Scientist: The target is a STAS domain-containing protein from Leptospira: MSDKILVEEKGNTIRVRFMDQILDGNAPELREILADILEKNVQEIYLDLEKVVIVSSLGISRLLSFKNKADEKKMTVKIVNIQDKLKETLKKLMLDQFFGI

The starting nanobody, numbered sequentially along its chain, is: ELQLVESGGGLVQAGGSLTVSCAASGFSIDNANLGWSRQAPGKERELVAGIFGSDIKRYADTVKGRFTISRDNAKNTLYLQMNSLKPEDTAMYYCARIDFPSKGSDAYLYWGQGTQVTVSG

This is the structural model for those sequences.
Amino acid sequence: MSDKILVEEKGNTIRVRFMDQILDGNAPELREILADILEKNVQEIYLDLEKVVIVSSLGISRLLSFKNKADEKKMTVKIVNIQDKLKETLKKLMLDQFFGI
Amino acid sequence: ELQLVESGGGLVQAGGSLTVSCAASGFSIDNANLGWSRQAPGKERELVAGIFGSDIKRYADTVKGRFTISRDNAKNTLYLQMNSLKPEDTAMYYCARIDFPSKGSDAYLYWGQGTQVTVSG
């Protein structure tokens, strides 16, 4: 299991913790983990960004794609523990409500 | 060289409709993160509509239900259809490309020269 992304499944809920300060969409394990989560029998997914300071353009695109695919499967995706500066950036881009922030 | 050129602004009566356009050059708008911002006199510039990745569309509450963002990949052009216009929509409208840096800073926005929309009545 990668130390960069920690996945905890409990009941119908998954929490995904991003351990790096930069959420870089080029990380090869990110794509695999998100794809695996979409095949699980869960209803709620929490993306825990407590340690994340910066999301790259590809990083945001992967989260957007993941959320869109999860919505098609009736799975809820929300960001939790987001740092204030990153939250302000997403709010300026009108992506805060999309991610349940 | 990246360029964004807005056009289609003008004077319109309250309750009317107007479409503004943004011709992009130097990059493909296909799957790009793009938006429309506006700046009224004495106010800060605000993003009012965004289109992200595979056509995820977001709108500010003040324009939701009245404005529609879209793109034509063949013409490399972004559009904002504005319906039910109000005097409060009077502003300079700017086309924007949204780039997230790989490290160290906020999302970076490229702006065009803008096109004026004036709503009277």

Colleague: All structures and outcomes here are computed predictions about the binding interface, not measurements.

Scientist: What happens when the nanobody takes R58Y, Y59L and K103R together?

Colleague: The variant is predicted to bind worse, so the starting design stays. In the binder's CDR2, Arg58 originally hydrogen-bonds to the backbone of target Met94 and rests against Met94 and Phe98. Binder Tyr59 and CDR3's Lys103 only graze the target. The variant cannot be placed reliably, leaving its contacts and the responsible replacement unknown.

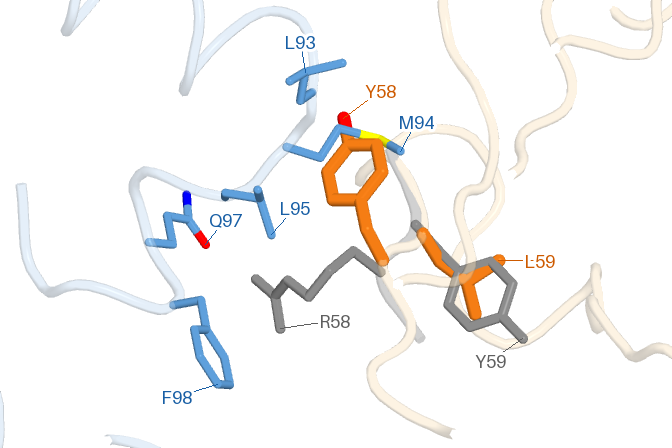
R58Y and Y59L overlaid on the earlier pose near target Met94 and Phe98, with old side chains gray, new ones orange and target residues blue. Here and below, any dashes link polar atoms that lie close in one sampled model; the text goes by what most predictions agree on, which may be fewer bonds.

Scientist: What about P101L, in CDR3?

Colleague: Computed binding is about the same, and the replacement is not kept. Pro101 skims target Ile54, Val55 and Ser56, whereas leucine settles against Ile54. That firmer hydrophobic contact with the target's loop brings no evident benefit.

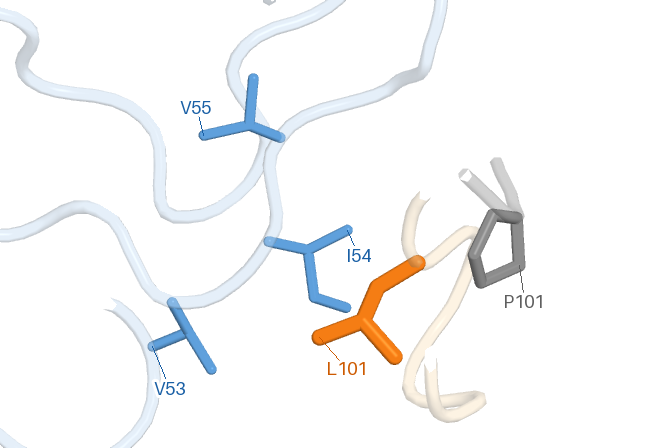
P101L beside target Val53, Ile54 and Val55.

Scientist: And R58Q with K103H?

Colleague: The pair performs comparably in silico, so neither carries forward. Gln58 loses arginine's hydrogen bond to target Met94 but lies against Leu95 and Phe98. His103 gives up lysine's faint contact with target Ile22 and Ile54. This suggests that neither positive charge is essential, nor is that hydrogen bond.

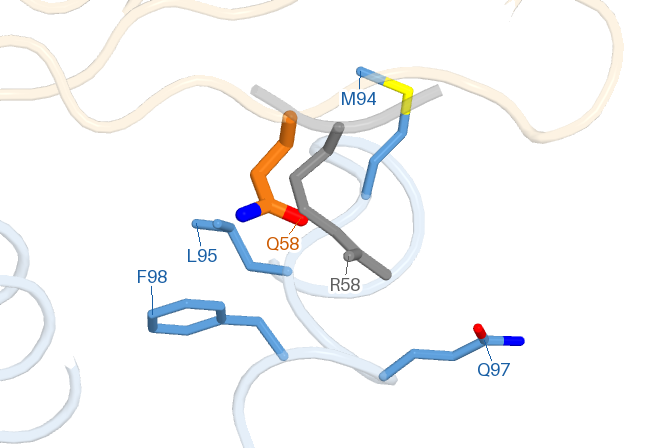
R58Q with target Met94, Leu95 and Phe98.

Scientist: How do F52M, G104Y and D106Y fare?

Colleague: They are predicted to destabilize the complex greatly and are dropped. Phe52 in CDR2 normally sits against target Leu93 and Leu95. In CDR3, Gly104 brushes target Ile54, and Asp106 brushes target Lys85 and Thr89. No dependable pose emerges afterward. Losing the ring at 52 or adding two bulky tyrosines could each be responsible.

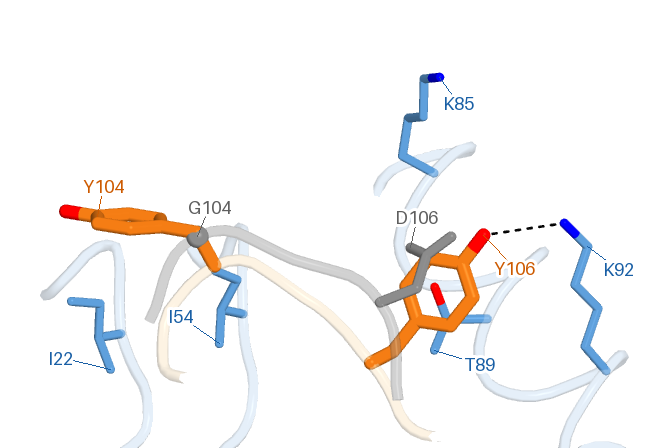
D106Y and G104Y near target Ile54, Lys85 and Thr89.

Scientist: What does F52R do alongside I56L?

Colleague: Computed binding goes down sharply, and the starting design remains. Arginine brings a charge to where Phe52 meets two target leucines, which is plausibly costly. Leucine also changes the branching of CDR2's Ile56, which leans on target Leu64 and Phe98. The new contacts are uncertain, and the two effects cannot be separated.

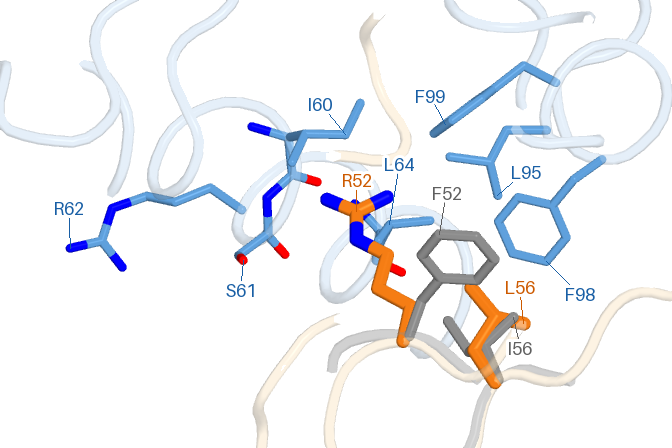
F52R and I56L overlaid on the earlier pose near target Leu64, Leu95 and Phe98.

Scientist: Suppose F52I is paired with F100H?

Colleague: That is expected to be a much weaker binder and is set aside. Phe100 in CDR3 nestles among target Ser56, Ser57, Ile60 and Leu93, its backbone hydrogen-bonding to Ser57. Histidine is smaller and more polar, while isoleucine at 52 lacks a flat ring. Either might fit poorly, though there is no trustworthy pose to inspect.

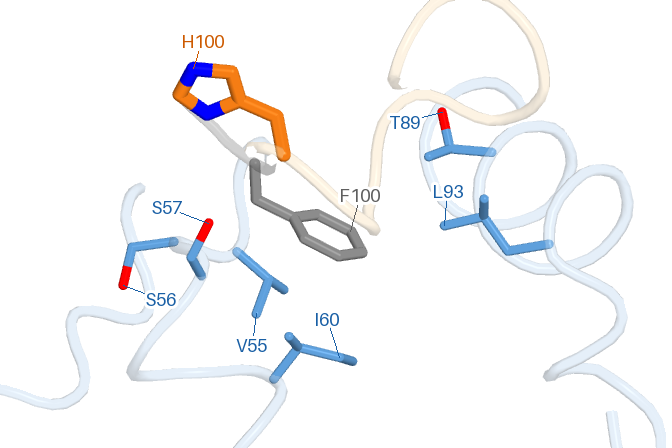
F100H overlaid on the earlier pose among target Ser56, Ser57, Ile60 and Leu93.

Scientist: What about Y59F alone?

Colleague: Predicted binding is essentially unchanged, so Tyr59 stays. Either ring only grazes target Met94, suggesting that the hydroxyl contributes little to the interface.

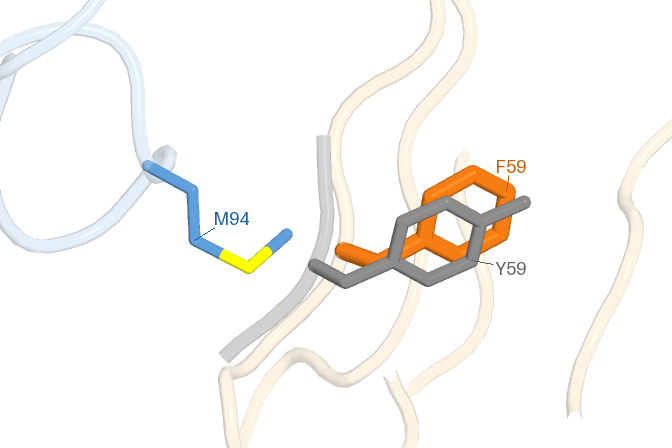
Y59F beside target Met94.

Scientist: And I98N with F100L?

Colleague: This variant underperforms badly in silico and is discarded. Binder Ile98 and Phe100, both in CDR3, originally press against target Leu93. Asparagine adds polarity and leucine removes the aromatic surface, so together they may cover that hydrophobic residue poorly. The variant's own placement is unresolved.

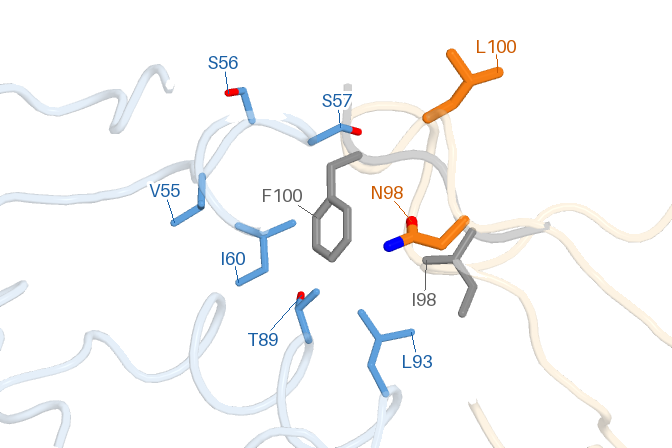
F100L and I98N overlaid on the earlier pose near target Ser57, Ile60 and Leu93.

Scientist: How does F52V with Y59S compare?

Colleague: It is predicted to bind far worse and is not kept. Valine may be too short to reach target Leu93 and Leu95 as Phe52 does. However, serine also removes the binder's ring near target Met94, and no reliable structure shows what either new residue touches.

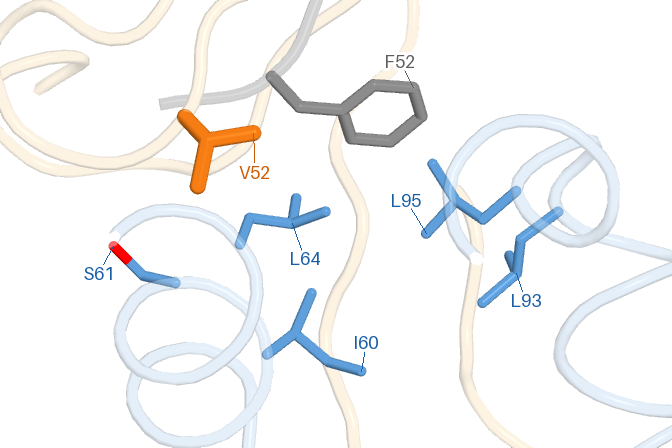
F52V with target Leu64, Leu93 and Leu95.

Scientist: What comes of R58W, D99Y and F100Q?

Colleague: Computed binding falls steeply, leaving the starting design in place. Large rings replace Arg58, by target Met94 and Phe98, and CDR3's Asp99, which skims target Ser57. Glutamine puts a polar amide where Phe100 meets target Ile60 and Leu93. The new pose is uncertain, but the result fits a need for Phe100 without isolating it.

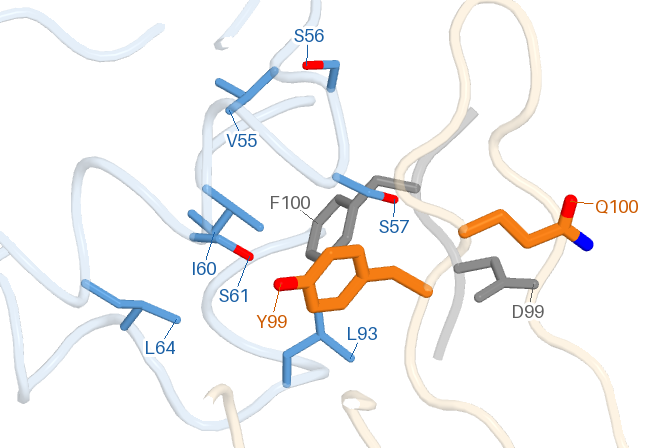
F100Q and D99Y overlaid on the earlier pose near target Ser57, Ile60 and Leu93.

Scientist: What about D99N, P101G and A107L, all in CDR3?

Colleague: They leave the complex's predicted stability about level and are not adopted. Asn99 retains a light touch on target Ser57, as Gly101 does on target Ile54 through Ser56. Ala107 only grazes target Thr89 and Leu93, whereas Leu107 rests against Lys92 and Leu93. The added contact yields no net gain.

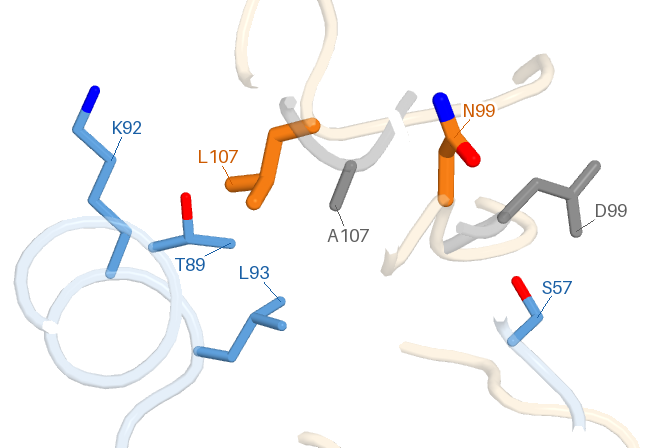
A107L and D99N with target Ser57, Lys92 and Leu93.

Scientist: And K103H with S105A?

Colleague: Computed binding hardly moves, so the starting design is still the best design so far. His103 again loses the faint contacts with target Ile22 and Ile54. At CDR3 position 105, neither serine nor alanine steadily engages the target in this setting.

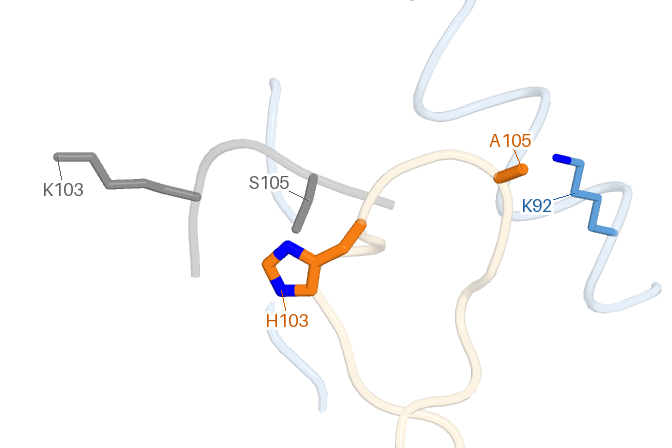
S105A and K103H with target Lys92, the old binder overlaid on the new pose.

Scientist: What happens with P101S and D106G?

Colleague: The variant is predicted to bind better and becomes the best design so far. Of proline's light contacts, Ser101 keeps only target Ile54. Gly106 still brushes target Thr89 but loses aspartate's touch on Lys85. Meanwhile, binder Ser105 now rests on target Leu86. Perhaps a more flexible CDR3 settles differently, though neither replacement can take the credit alone.

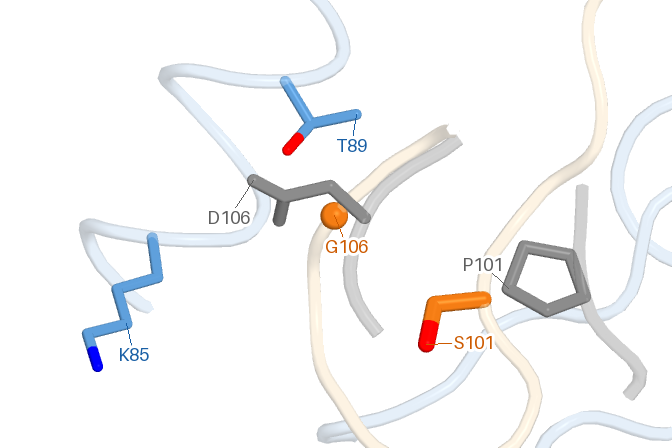
P101S and D106G with target Lys85 and Thr89.

Scientist: From there, what do N33Y, I56Y and G106S do?

Colleague: They are predicted to destabilize the complex severely, and none is kept. Beforehand, CDR1's Asn33 skims target Ser57 and Ser61, binder Ile56 meets target Leu64 and Phe98, and Gly106 grazes target Thr89. The tyrosines might crowd the target's helix, or serine might restrict CDR3, but the pose is too uncertain to tell.

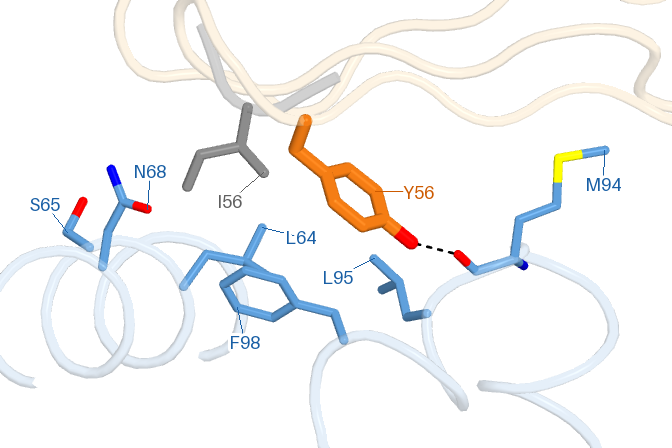
I56Y near target Leu64, Asn68 and Phe98.

Scientist: What about I56V by itself?

Colleague: It outperforms the best design so far in silico and carries forward. Valine contacts target Leu64 and Phe98 just as isoleucine does, so the contacts do not explain the gain. Possibly the same branching with one carbon fewer fits this hydrophobic spot more comfortably.

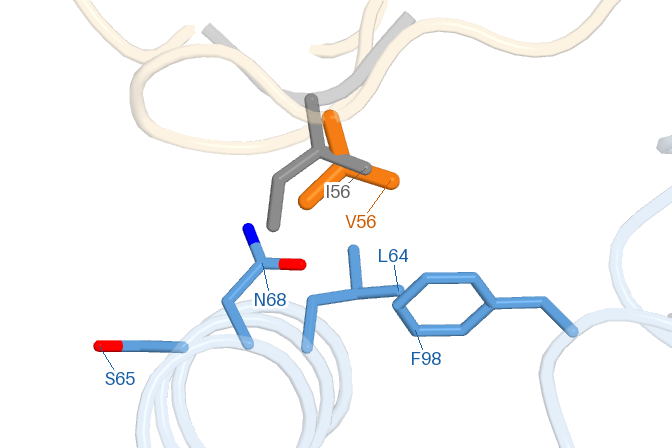
I56V beside target Leu64 and Phe98.

Scientist: And F52Y together with G104S?

Colleague: Computed binding goes up, and both replacements are kept. Tyr52 preserves the ring's contacts with target Leu93 and Leu95 and adds a hydrogen bond to the Leu93 backbone. Ser104 grazes target Ile54, where glycine grazes Val53 too. Tyrosine's hydroxyl is an attractive explanation, although the pair does not isolate it.

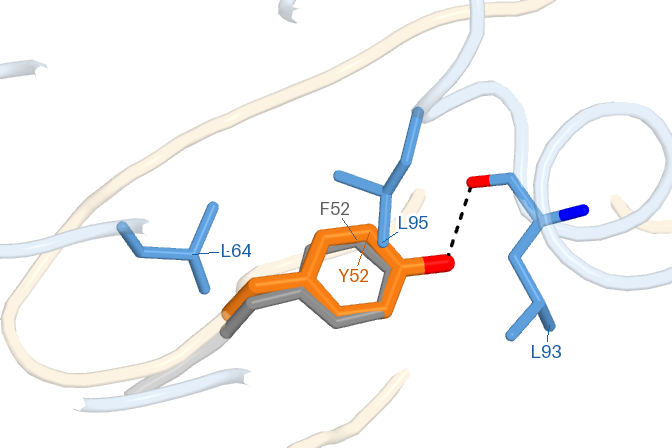
F52Y with target Leu64, Leu93 and Leu95.

Scientist: How do G53R, V56L and R58F fare in CDR2?

Colleague: The variant is expected to be a far weaker binder and is dropped. Arg53 loses glycine's light contact with target Ser61 and Leu64. Position 56 moves from target Leu64 and Phe98 to Ser61 and Ser65, while Phe58 meets target Leu64, Leu95 and Phe98 without arginine's hydrogen bond to Met94.

The whole pose shifts. Binder Arg45, Leu47 and Tyr52 gain contacts with target Met94, Phe98 and Ser61, respectively, but Leu47 and Tyr52 both leave target Leu93, breaking tyrosine's hydrogen bond. The new contacts apparently cannot make up for the old arrangement.

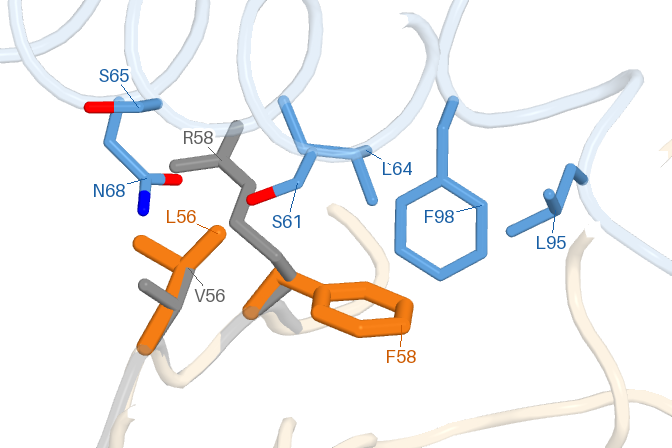
R58F and V56L near target Ser61, Leu64 and Phe98, the old binder overlaid on the new pose.

Scientist: What about G53A, D99E and S105A?

Colleague: Together they are predicted to stabilize the complex, giving a new best design so far. Ala53 sits against target Ser61, which glycine only brushes, and binder Ser54 gains a backbone hydrogen bond to target Asn68. Glu99 skims target Ser57 as aspartate does.

Going into this variant, Ser105 contacts target Lys85 and Leu86 and hydrogen-bonds through its backbone to Thr89. Alanine keeps all that but loses serine's hydrogen bond to the target's Val53 backbone. A snugger CDR2 may explain the gain, though the three contributions are not separated.

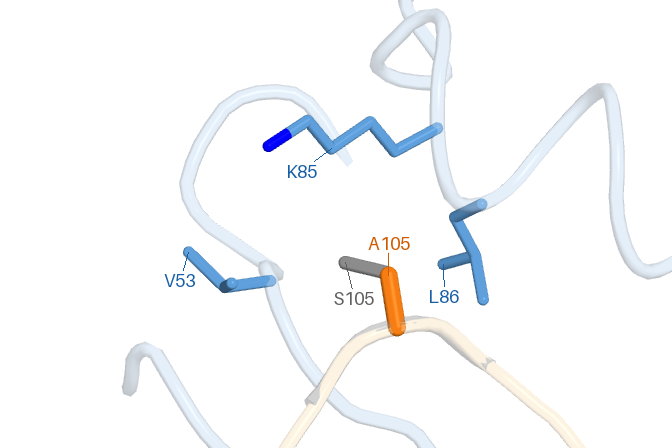
S105A near target Val53, Lys85 and Leu86.

Scientist: And I29V, N31G and G106D?

Colleague: Predicted binding stays about the same, so they are not adopted. CDR1 positions 29 and 31 have no lasting target contact before or after, and Asp106 grazes target Thr89 like glycine. Binder Ala53 and Ser54 gain packing against target Leu64 and Asn68, respectively, while Tyr52 loses its packing against target Leu93. Since aspartate can return here without evident cost, Gly106 seems dispensable.

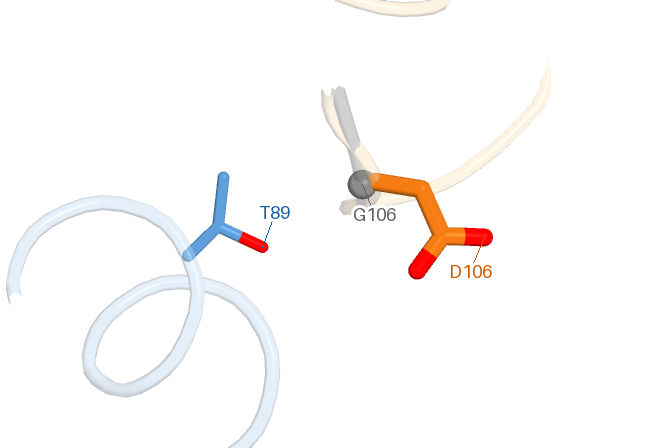
G106D beside target Thr89.

Scientist: Which design is best overall?

Colleague: It carries F52Y, G53A, I56V, D99E, P101S, G104S, S105A and D106G. It is predicted to bind far better than the start, with a confidently modelled interface. Its sequence is: ELQLVESGGGLVQAGGSLTVSCAASGFSIDNANLGWSRQAPGKERELVAGIYASDVKRYADTVKGRFTISRDNAKNTLYLQMNSLKPEDTAMYYCARIEFSSKSAGAYLYWGQGTQVTVSG

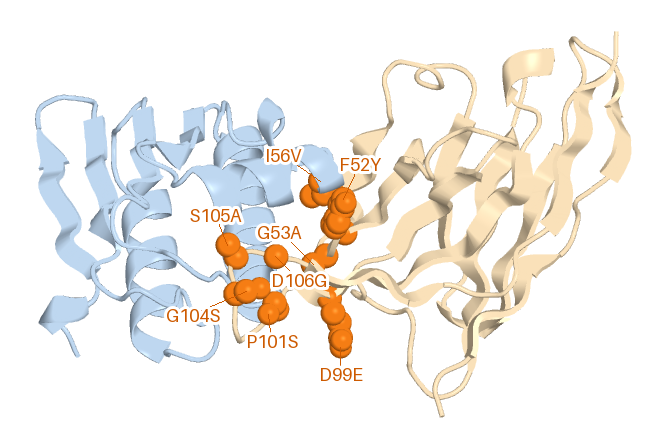
The whole final complex, with the target pale blue, the binder pale orange and side chains that differ from the start as orange spheres.

Scientist: So what does this target want from a binder?

Colleague: The predictions favor hydrophobic cover around target Leu93, supplied by the binder's framework Leu47 along with Tyr52, Ile98 and Phe100. They favor an aromatic ring at 52, where tyrosine also bonds to the target's backbone, and phenylalanine at 100, which reaches target Ser56, Ser57, Ile60 and Leu90 as well.

Against target Leu64 and Phe98, they favor compact Val56, the only gain traced to a single replacement. Binder Arg58 suits target Met94 and Phe98, though glutamine appears tolerated. Small side chains complete the interface, with Ala53 against target Ser61, the Ser54 backbone bonding to target Asn68, and Ala105 against target Lys85 and Leu86.

The predictions disfavor variants that lose the ring at binder position 52, replace Phe100, or put leucine or tyrosine at 56 or an aromatic residue at 58, though each warning comes from combined replacements. Extra hydrophobic contact at 101 or 107 brings no computed advantage. Overall, they favor modest adjustments that preserve the contacts around target Leu93.